A helical protein poses an awkward chemical problem for a binder. Most of its backbone hydrogen bonds are already spent within the helices, so a partner must recognize side chains, covering nonpolar ones while compensating charged and polar ones for the water they lose. Our helical target is the flagellar protein FlgN from Eubacteriales, and our binder is a 113-residue nanobody. Every structure here is modeled, and every verdict on binding is a prediction drawn from those models rather than a measurement.

Target: MNQAHKALSSVYEQALAEARKLLQYAWDHYDEAACDDPERLTQILDGRDEIINTLAALDEQAALLQQGLSGNGQALPESLRALKGDVLKTLAAVKERDEAFAAVIRKSLEQLKSLTLKARDMKKLARFIGEVPQSGETIDYSR

Starting nanobody: QVQLVESGGGLVQPGRSLRLSCAASGYDIEFSPLAWYRQAPGKQRELVASISVFMRKNYADSVKGRFTISRDNGKNTVYLQMNSLKPEDTAVYYCNVDGNEYWGQGTQVTVSS

Modelled complex:
């Protein structure tokens, strides 16, 4: 196994680990009770963003490493296809958790506005539930 | 030798849909980032849609909600589904693989009432 294939496999393994970390994060932290505390809710979304940013960097690394390999006509290992499939399956599960949490936030939005008049936290919430477009920093799970 | 062949363009009325295809040969698109660009006469080529290695999709603001990029690895083909077309979408559309020198010849999309 050459060094370039080892590097690409390592990036795919790290991407899978980060995707699983994001899924576990959603299970551990997406809590309806957090809607009673805007600071806690904002901290949850900030922690989510850190994991997504790491995954985005791994995505870029994978693209660069693949670019160096694709011109040689070499078949990529079946293990890379399996790893990619696991990443995508894991991110699909994250999307389901995100959608459920966004629904809870939307339902609580009028109560949250009543409890807090702090505009800084409302912008983060609105971005997560899809009311304000974000320039370029998150994984877009578009349909 | 790597070839990219775009197809599916044409003349359509505003509000209609088109699906562009880009078939790759000599290159495996499964693990590559893919993109669609467009160029209207007298304007610079602009990014329309891209899809990353881990299926992250990005769109120009002017096409969000109307256009969808996708891939079919079995056919080694990338697609651009274009709904609710507007005259402003009139351009030659190009696919691109690996964000580099591999470009197709382009397919003309004309949206005219």
């Amino acid at each position: 196994m050459n060094q370039a294939h080892k590097a690409l496999s390592s990036v795919y393994e790290q991407a899978l680990a980060e995707a699983r970390k994001l899924l576990q994060y959603a299970w551990d932290h997406y809590d309806e009770a957090a809607c009673d505390d805007p600071e806690r809710l904002t901290q949850i979304l900030d922690g989510r963003d850190e994991i997504i940013n790491t995954l985005a960097a791994l995505d870029e690394q994978a693209a660069l490493l693949q670019q160096g390999l694709s011109g040689n006509g070499q078949a990529l290992p079946e293990s890379l296809r399996a790893l990619k499939g696991d990443v995508l399956k894991t991110l699909a599960a994250v999307k389901e958790r995100d959608e459920a949490f966004a629904a809870v936030i939307r339902k609580s939005l009028e109560q949250l506005k009543s409890l807090t008049l702090k505009a800084r936290d409302m912008k983060k919430l609105a971005r997560f539930i899809g009311e304000v477009p974000q320039s370029g920093e998150t994984i877009d799970y578009s349909r | 030798q790597v070839q990219l062949v775009e197809s599916g363009g044409g003349l359509v009325q505003p509000g209609r849909s088109l699906r562009l295809s880009c078939a790759a040969s000599g290159y495996d698109i499964e693990f590559s980032p893919l993109a669609w660009y467009r160029q209207a006469p007298g304007k610079q080529r602009e990014l329309v849609a891209s899809i990353s290695v881990f299926m992250r999709k990005n769109y120009a603001d002017s096409v969000k909600g109307r256009f969808t990029i996708s891939r079919d690895n079995g056919k080694n083909t990338v697609y651009l589904q274009m709904n609710s077309l507007k005259p402003e979408d009139t351009a030659v559309y190009y696919c691109n693989v690996d964000g580099n020198e591999y470009w197709g010849q382009g397919t003309q999309v004309t949206v005219s009432s």

Numbering runs sequentially along each chain, without an antibody numbering scheme. Each candidate mutates the working design, meaning the best binder so far, and is compared with it.

E30M+S32T+F54W: a worse binder, by prediction. In the binder's CDR1 loop, an acid becomes nonpolar and a serine gains a methyl group, while a CDR2 ring grows larger. Neither this candidate nor the starting nanobody can be placed reliably on FlgN, so contacts cannot explain the result.

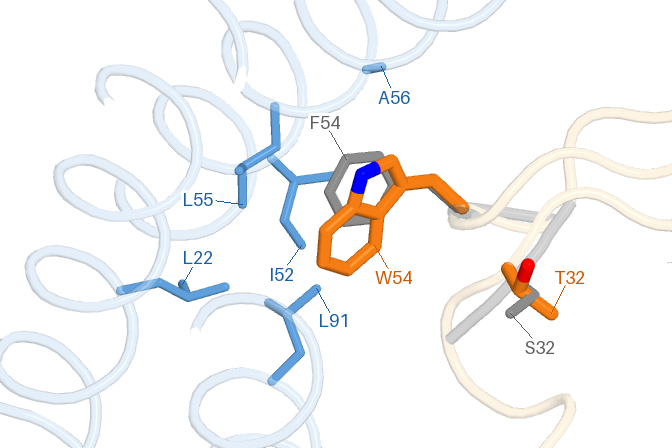
F54W and S32T near target L22, I52, L55, A56 and L91, with the old binder overlaid on the new pose, old side chains gray, new ones orange and target residues blue. Here and below, any dashes link polar atoms that lie close in one sampled model; the description keeps to bonds found in a majority of the models.

The complex with the binder bearing F31Q+V53I+R56Q is predicted to be looser than with the working design. Glutamines replace an aromatic ring in CDR1 and a positive charge in CDR2, and a branched side chain lengthens. The binding geometry stays uncertain, and no single mutation can be blamed.

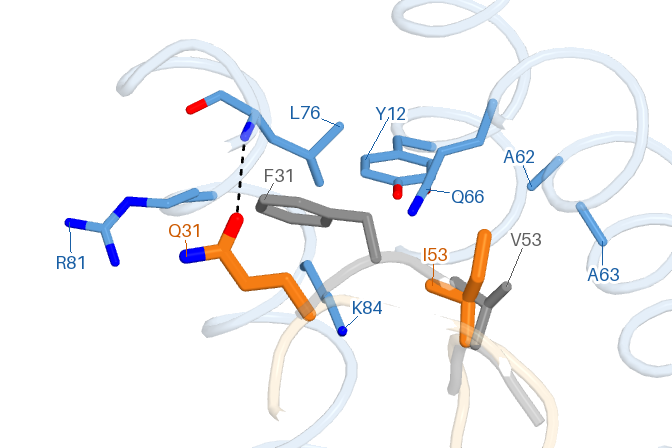
V53I and F31Q with target Y12, A62, A63, Q66, L76, R81 and K84.

Candidate E30R, modeled against the target, shows a loss in affinity. It reverses a charge in CDR1, but without a trustworthy placement we cannot say what either side chain meets.

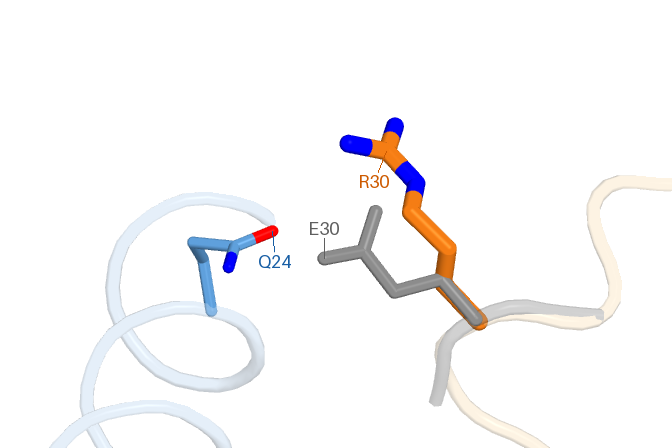
E30R and target Q24, with the old binder overlaid on the new pose.

With S52N, the binder is expected to bind the target less readily. A small CDR2 hydroxyl becomes a bulkier amide. Again the model settles on no dependable arrangement, leaving the cause open.

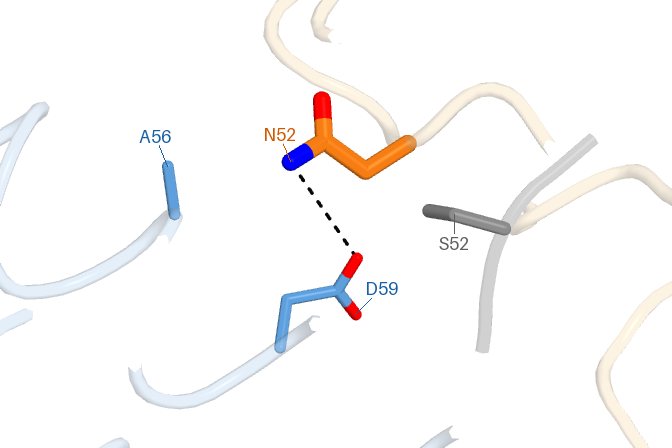
S52N beside target A56 and D59.

Relative to the working design, R56D is predicted to disfavor complex formation. This charge reversal in CDR2 runs from positive to negative, and it too offers no reliable contacts to interpret. The starting sequence remains the working design.

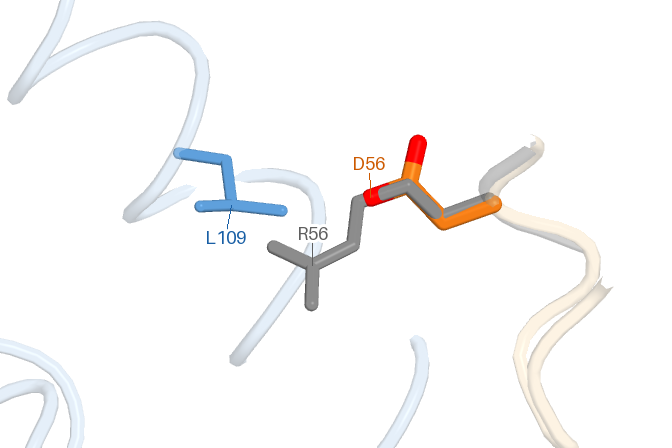
R56D and target L109, with the old binder overlaid on the new pose.

In predicted binding, the V53L candidate outperforms the working design. The nanobody now takes a well-defined position: its L53 lies against target A62 and Q66 and makes backbone hydrogen bonds with target D59 and K84. Leucine reaches farther than valine and branches away from the main chain, which may let CDR2 settle against the helices while keeping those bonds in reach. V53L is carried forward.

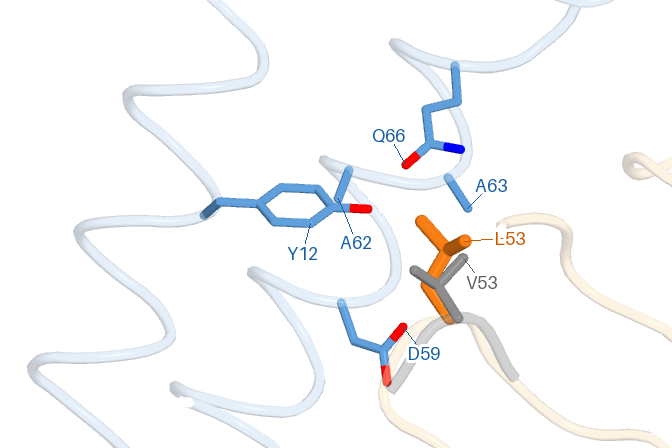
V53L among target Y12, D59, A62, A63 and Q66.

F31M: a far better binder, as computed. The binder's phenylalanine rests against target L76, L80, R81 and K84. Methionine exchanges L76 for target Y12, keeps the others and preserves a backbone hydrogen bond to target Q66. Elsewhere, binder R56 picks up target S142. A flexible nonpolar chain plausibly fits better than a rigid ring among a leucine and the hydrocarbon stems of arginine and lysine. F31M joins the working design.

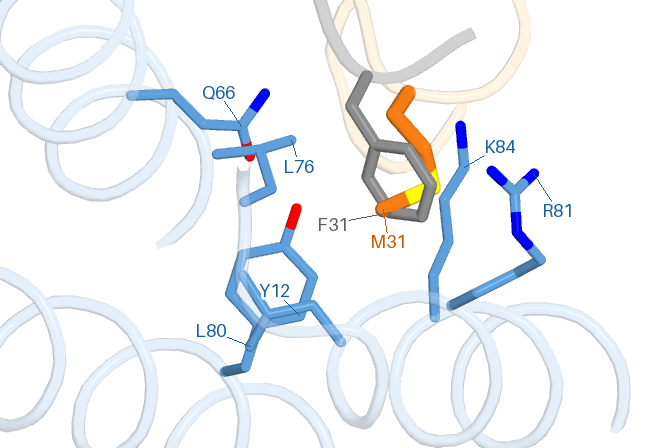
F31M among target Y12, Q66, L76, L80, R81 and K84.

With Y27N+P33V+R56G, the modeled complex is likely much looser. Binder position 27 loses its glancing contact with target S70, while V33 adds target Q66 to the A63 contact that proline makes. Binder G56 forms a backbone hydrogen bond to target D59 but gives up arginine's contacts with target A56, Y141 and S142. The nanobody also docks differently. Removing a proline and adding a glycine may slacken the loops, though the three effects cannot be separated.

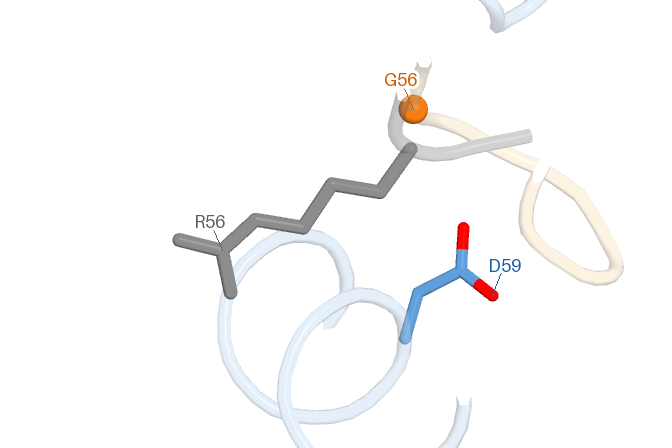
R56G and target D59, with the old binder overlaid on the new pose.

Candidate G99R, evaluated against the target, gives a predicted loss in affinity. The CDR3 glycine only grazes target Q67, whereas arginine forms a salt bridge with target E60, lies along A63 and L64, and makes a backbone hydrogen bond to Q67. These richer contacts do not explain the loss. Dehydrating a charge or restricting a glycine's backbone may cost more than they return.

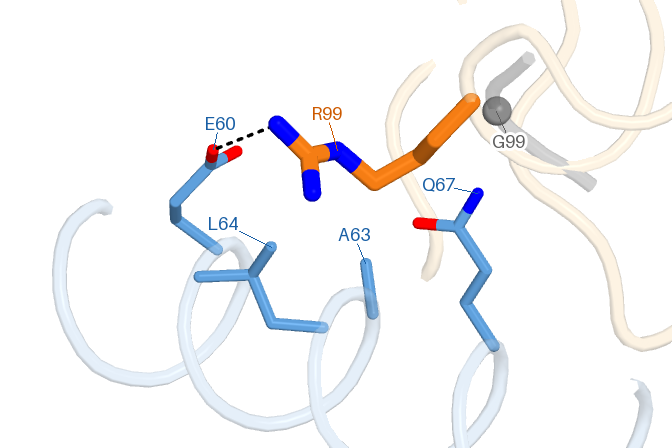
G99R with target E60, A63, L64 and Q67.

Carrying E30Q, the binder is expected to bind far less readily. Glutamine has nearly the shape of glutamate and keeps the backbone hydrogen bond to target K84, but the salt bridge with target R81 becomes an ordinary hydrogen bond. A new contact between binder F54 and target Y141 does not compensate. Because the shape changes so little, we can infer that the negative charge itself matters.

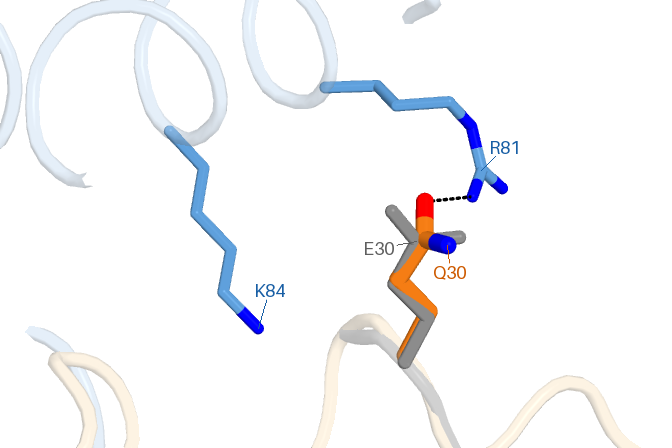
E30Q facing target R81 and K84.

Against the working design, R56I seems in the model to disfavor complex formation. The binder's arginine reaches target A56, Y141 and S142, while the shorter, branched isoleucine retains only A56. Lost reach or lost charge could be responsible, and arginine stays.

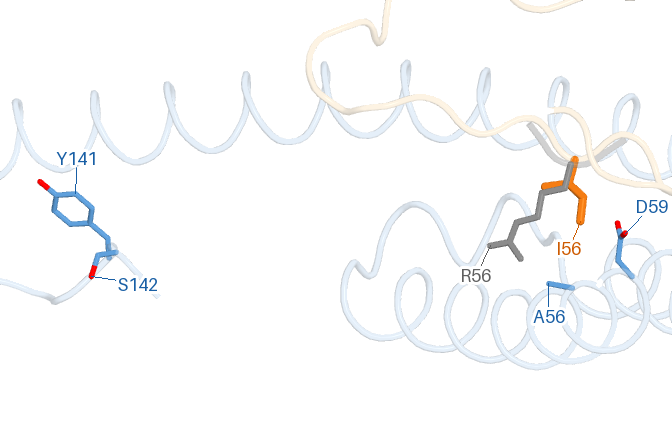
R56I near target A56, D59, Y141 and S142.

The computed binding of P33A+M55G+G99R surpasses that of the working design. Binder A33 lets go of target A63, and G55 only brushes target L88, against which methionine rests. Binder R99 forms a salt bridge with target E60 and meets Q67 through both packing and a backbone hydrogen bond.

The nanobody shifts as well. Its L53 gains target A63, its F54 gains target A62, and its D98 hydrogen bonds to target Q66. In exchange, binder M31 and L53 leave target Y12, and binder F54 leaves target K84. Recall that G99R alone is predicted to be unfavorable. Trimming two side chains may permit a seating that suits the arginine, but no one mutation can claim the gain. All three are carried forward.

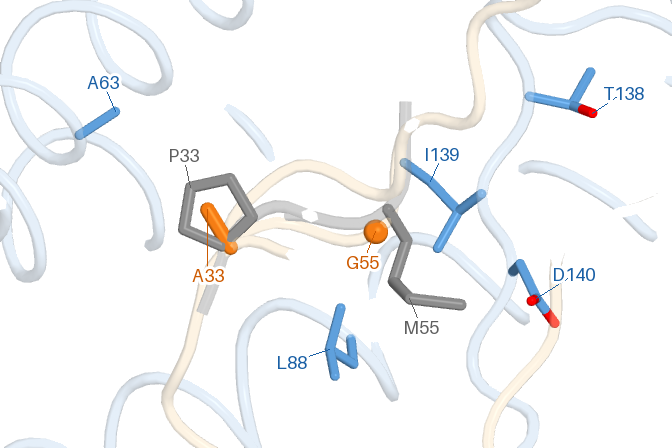
M55G and P33A with target A63, L88, T138, I139 and D140.

E30Y+N100S+Y102W: a far worse binder in the prediction. Binder position 30 loses its salt bridge with target R81, and in a different docking arrangement the tyrosine lies by target R48, K95, D98 and E131 through P133. Binder N100 hydrogen bonds to target S70 and the G71 backbone, whereas serine merely skims target K84. Binder position 102 loses a faint contact with target G71. The result agrees with E30Q, although the CDR3 losses may contribute too.

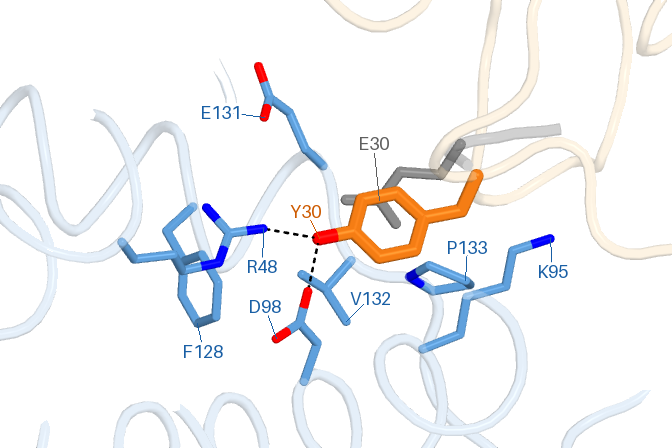
E30Y with target R48, K95, D98, F128, E131, V132 and P133, the old binder overlaid on the new pose.

The complex formed with the L53Y binder is predicted to be much looser. Tyrosine keeps the backbone hydrogen bonds to target D59 and K84 and still meets A63 and Q66, but loses A62. The nanobody shifts, drawing its D98 away from target Q66 and S70. Together with V53L, this suggests a narrow size preference: valine seems too short and tyrosine too bulky.

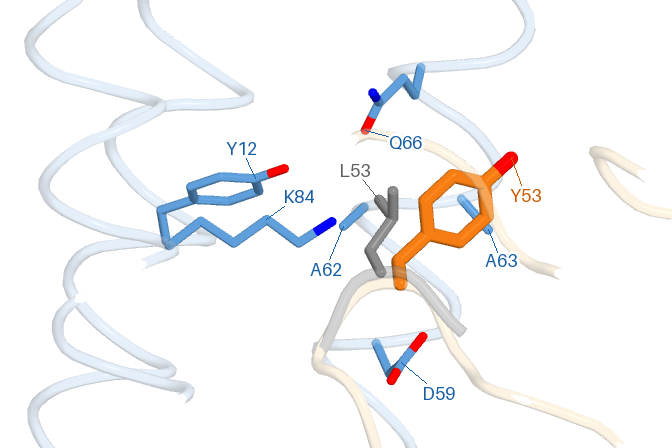
L53Y among target Y12, D59, A62, A63, Q66 and K84.

Candidate S32K+L53F+F54I, modeled against the target, shows a large loss in affinity. In the working design, binder S32 lightly touches target Q66 and K84, L53 sits against the helix, and F54 nestles among target Y12, A15, D59, A62 and V87. The mutant cannot be positioned with any assurance. Repulsion from target K84, crowding at binder position 53 and loss of the ring at 54 are all possible causes.

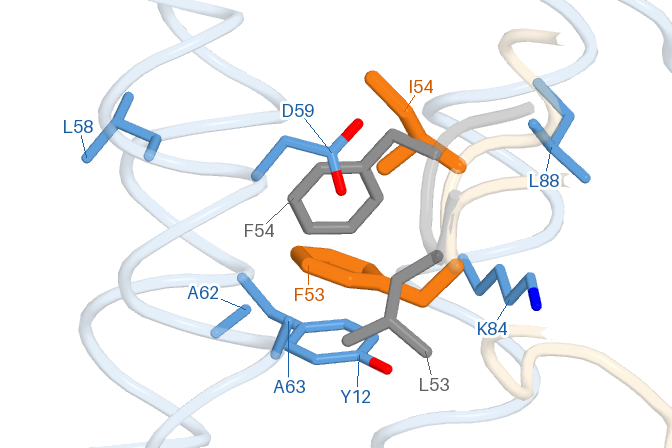
F54I and L53F laid onto the earlier design's pose, with target Y12, L58, D59, A62, A63, K84 and L88.

With D28Y+M31H+S32W, the binder is expected to engage the target far less readily. Binder position 28 trades a salt bridge with target R81 for contact with target A75. Binder H31 keeps target Q66 and R81 but exchanges L80 and K84 for A75 and L76, while binder W32 spreads over target Q66, S70 and L76. As the nanobody shifts, its E30 also loses target R81, and its D98 loses target Q66. Breaking both salt bridges probably hurts, though no mutation is isolated here.

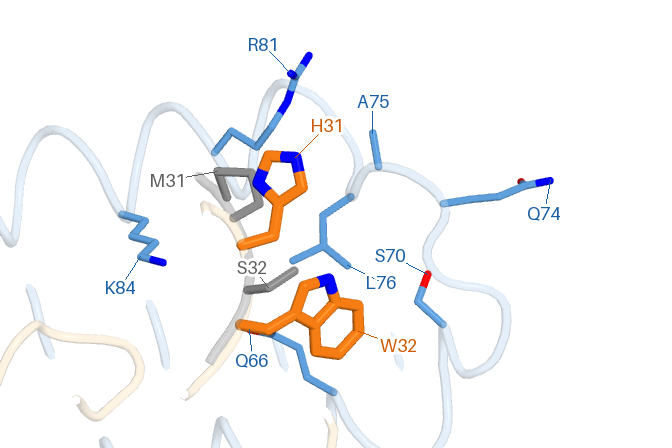
M31H and S32W with target Q66, S70, Q74, A75, L76, R81 and K84.

Compared with the working design, R56F is computed to disfavor complex formation. The binder's arginine now only grazes target A56 and D59, and phenylalanine settles against target L55. Meanwhile, binder F54 loses target A62 and binder D98 loses target Q66. As aspartate and isoleucine also fare worse here, arginine may help indirectly, by supporting how the loops sit.

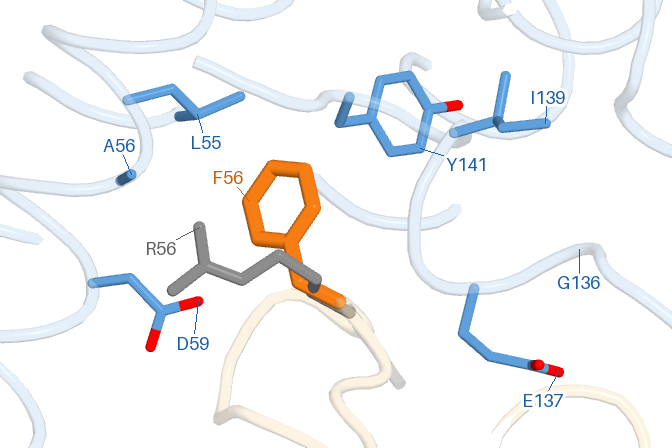
R56F near target L55, A56, D59, G136, E137, I139 and Y141.

The best design overall carries F31M+P33A+V53L+M55G+G99R. It is predicted to bind far better than the starting nanobody, through an interface modeled with confidence.

Final design: QVQLVESGGGLVQPGRSLRLSCAASGYDIEMSALAWYRQAPGKQRELVASISLFGRKNYADSVKGRFTISRDNGKNTVYLQMNSLKPEDTAVYYCNVDRNEYWGQGTQVTVSS

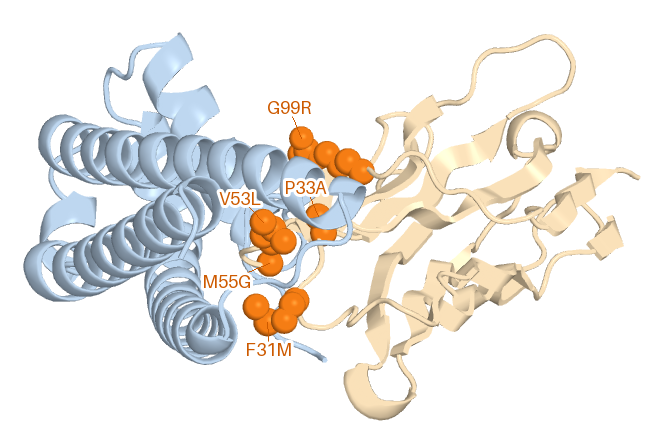
The whole final complex, with the target pale blue, the binder pale orange and side chains that differ from the start shown as orange spheres.

What does this target want from a binder? In CDR1, the predictions favor acids at 28 and 30 to pair with target R81, with the clearest evidence at 30, and a flexible methionine at 31 against target L80, R81 and K84. In CDR2, they favor leucine at 53 against target A62, A63 and Q66. Beside it, binder S52 offers a small hydroxyl to target D59, and F54 covers the patch around target Y12, A15 and V87, although that ring is never changed alone. In CDR3, polar D98 and N100 hydrogen bond along target Q66, S70 and G71. Binder R99 pairs with target E60, but is favored only in the company of small residues at 33 and 55.

The predictions argue against neutralizing binder E30, placing an aromatic ring at 31 or 53, or replacing R56 with an acidic or hydrophobic residue. Even the favored design leaves its framework R71 near the like-charged target K84, a possible cost that remains untested. Above all, the models discourage added bulk that gains a local contact while pulling the loops away from target R81 and Q66.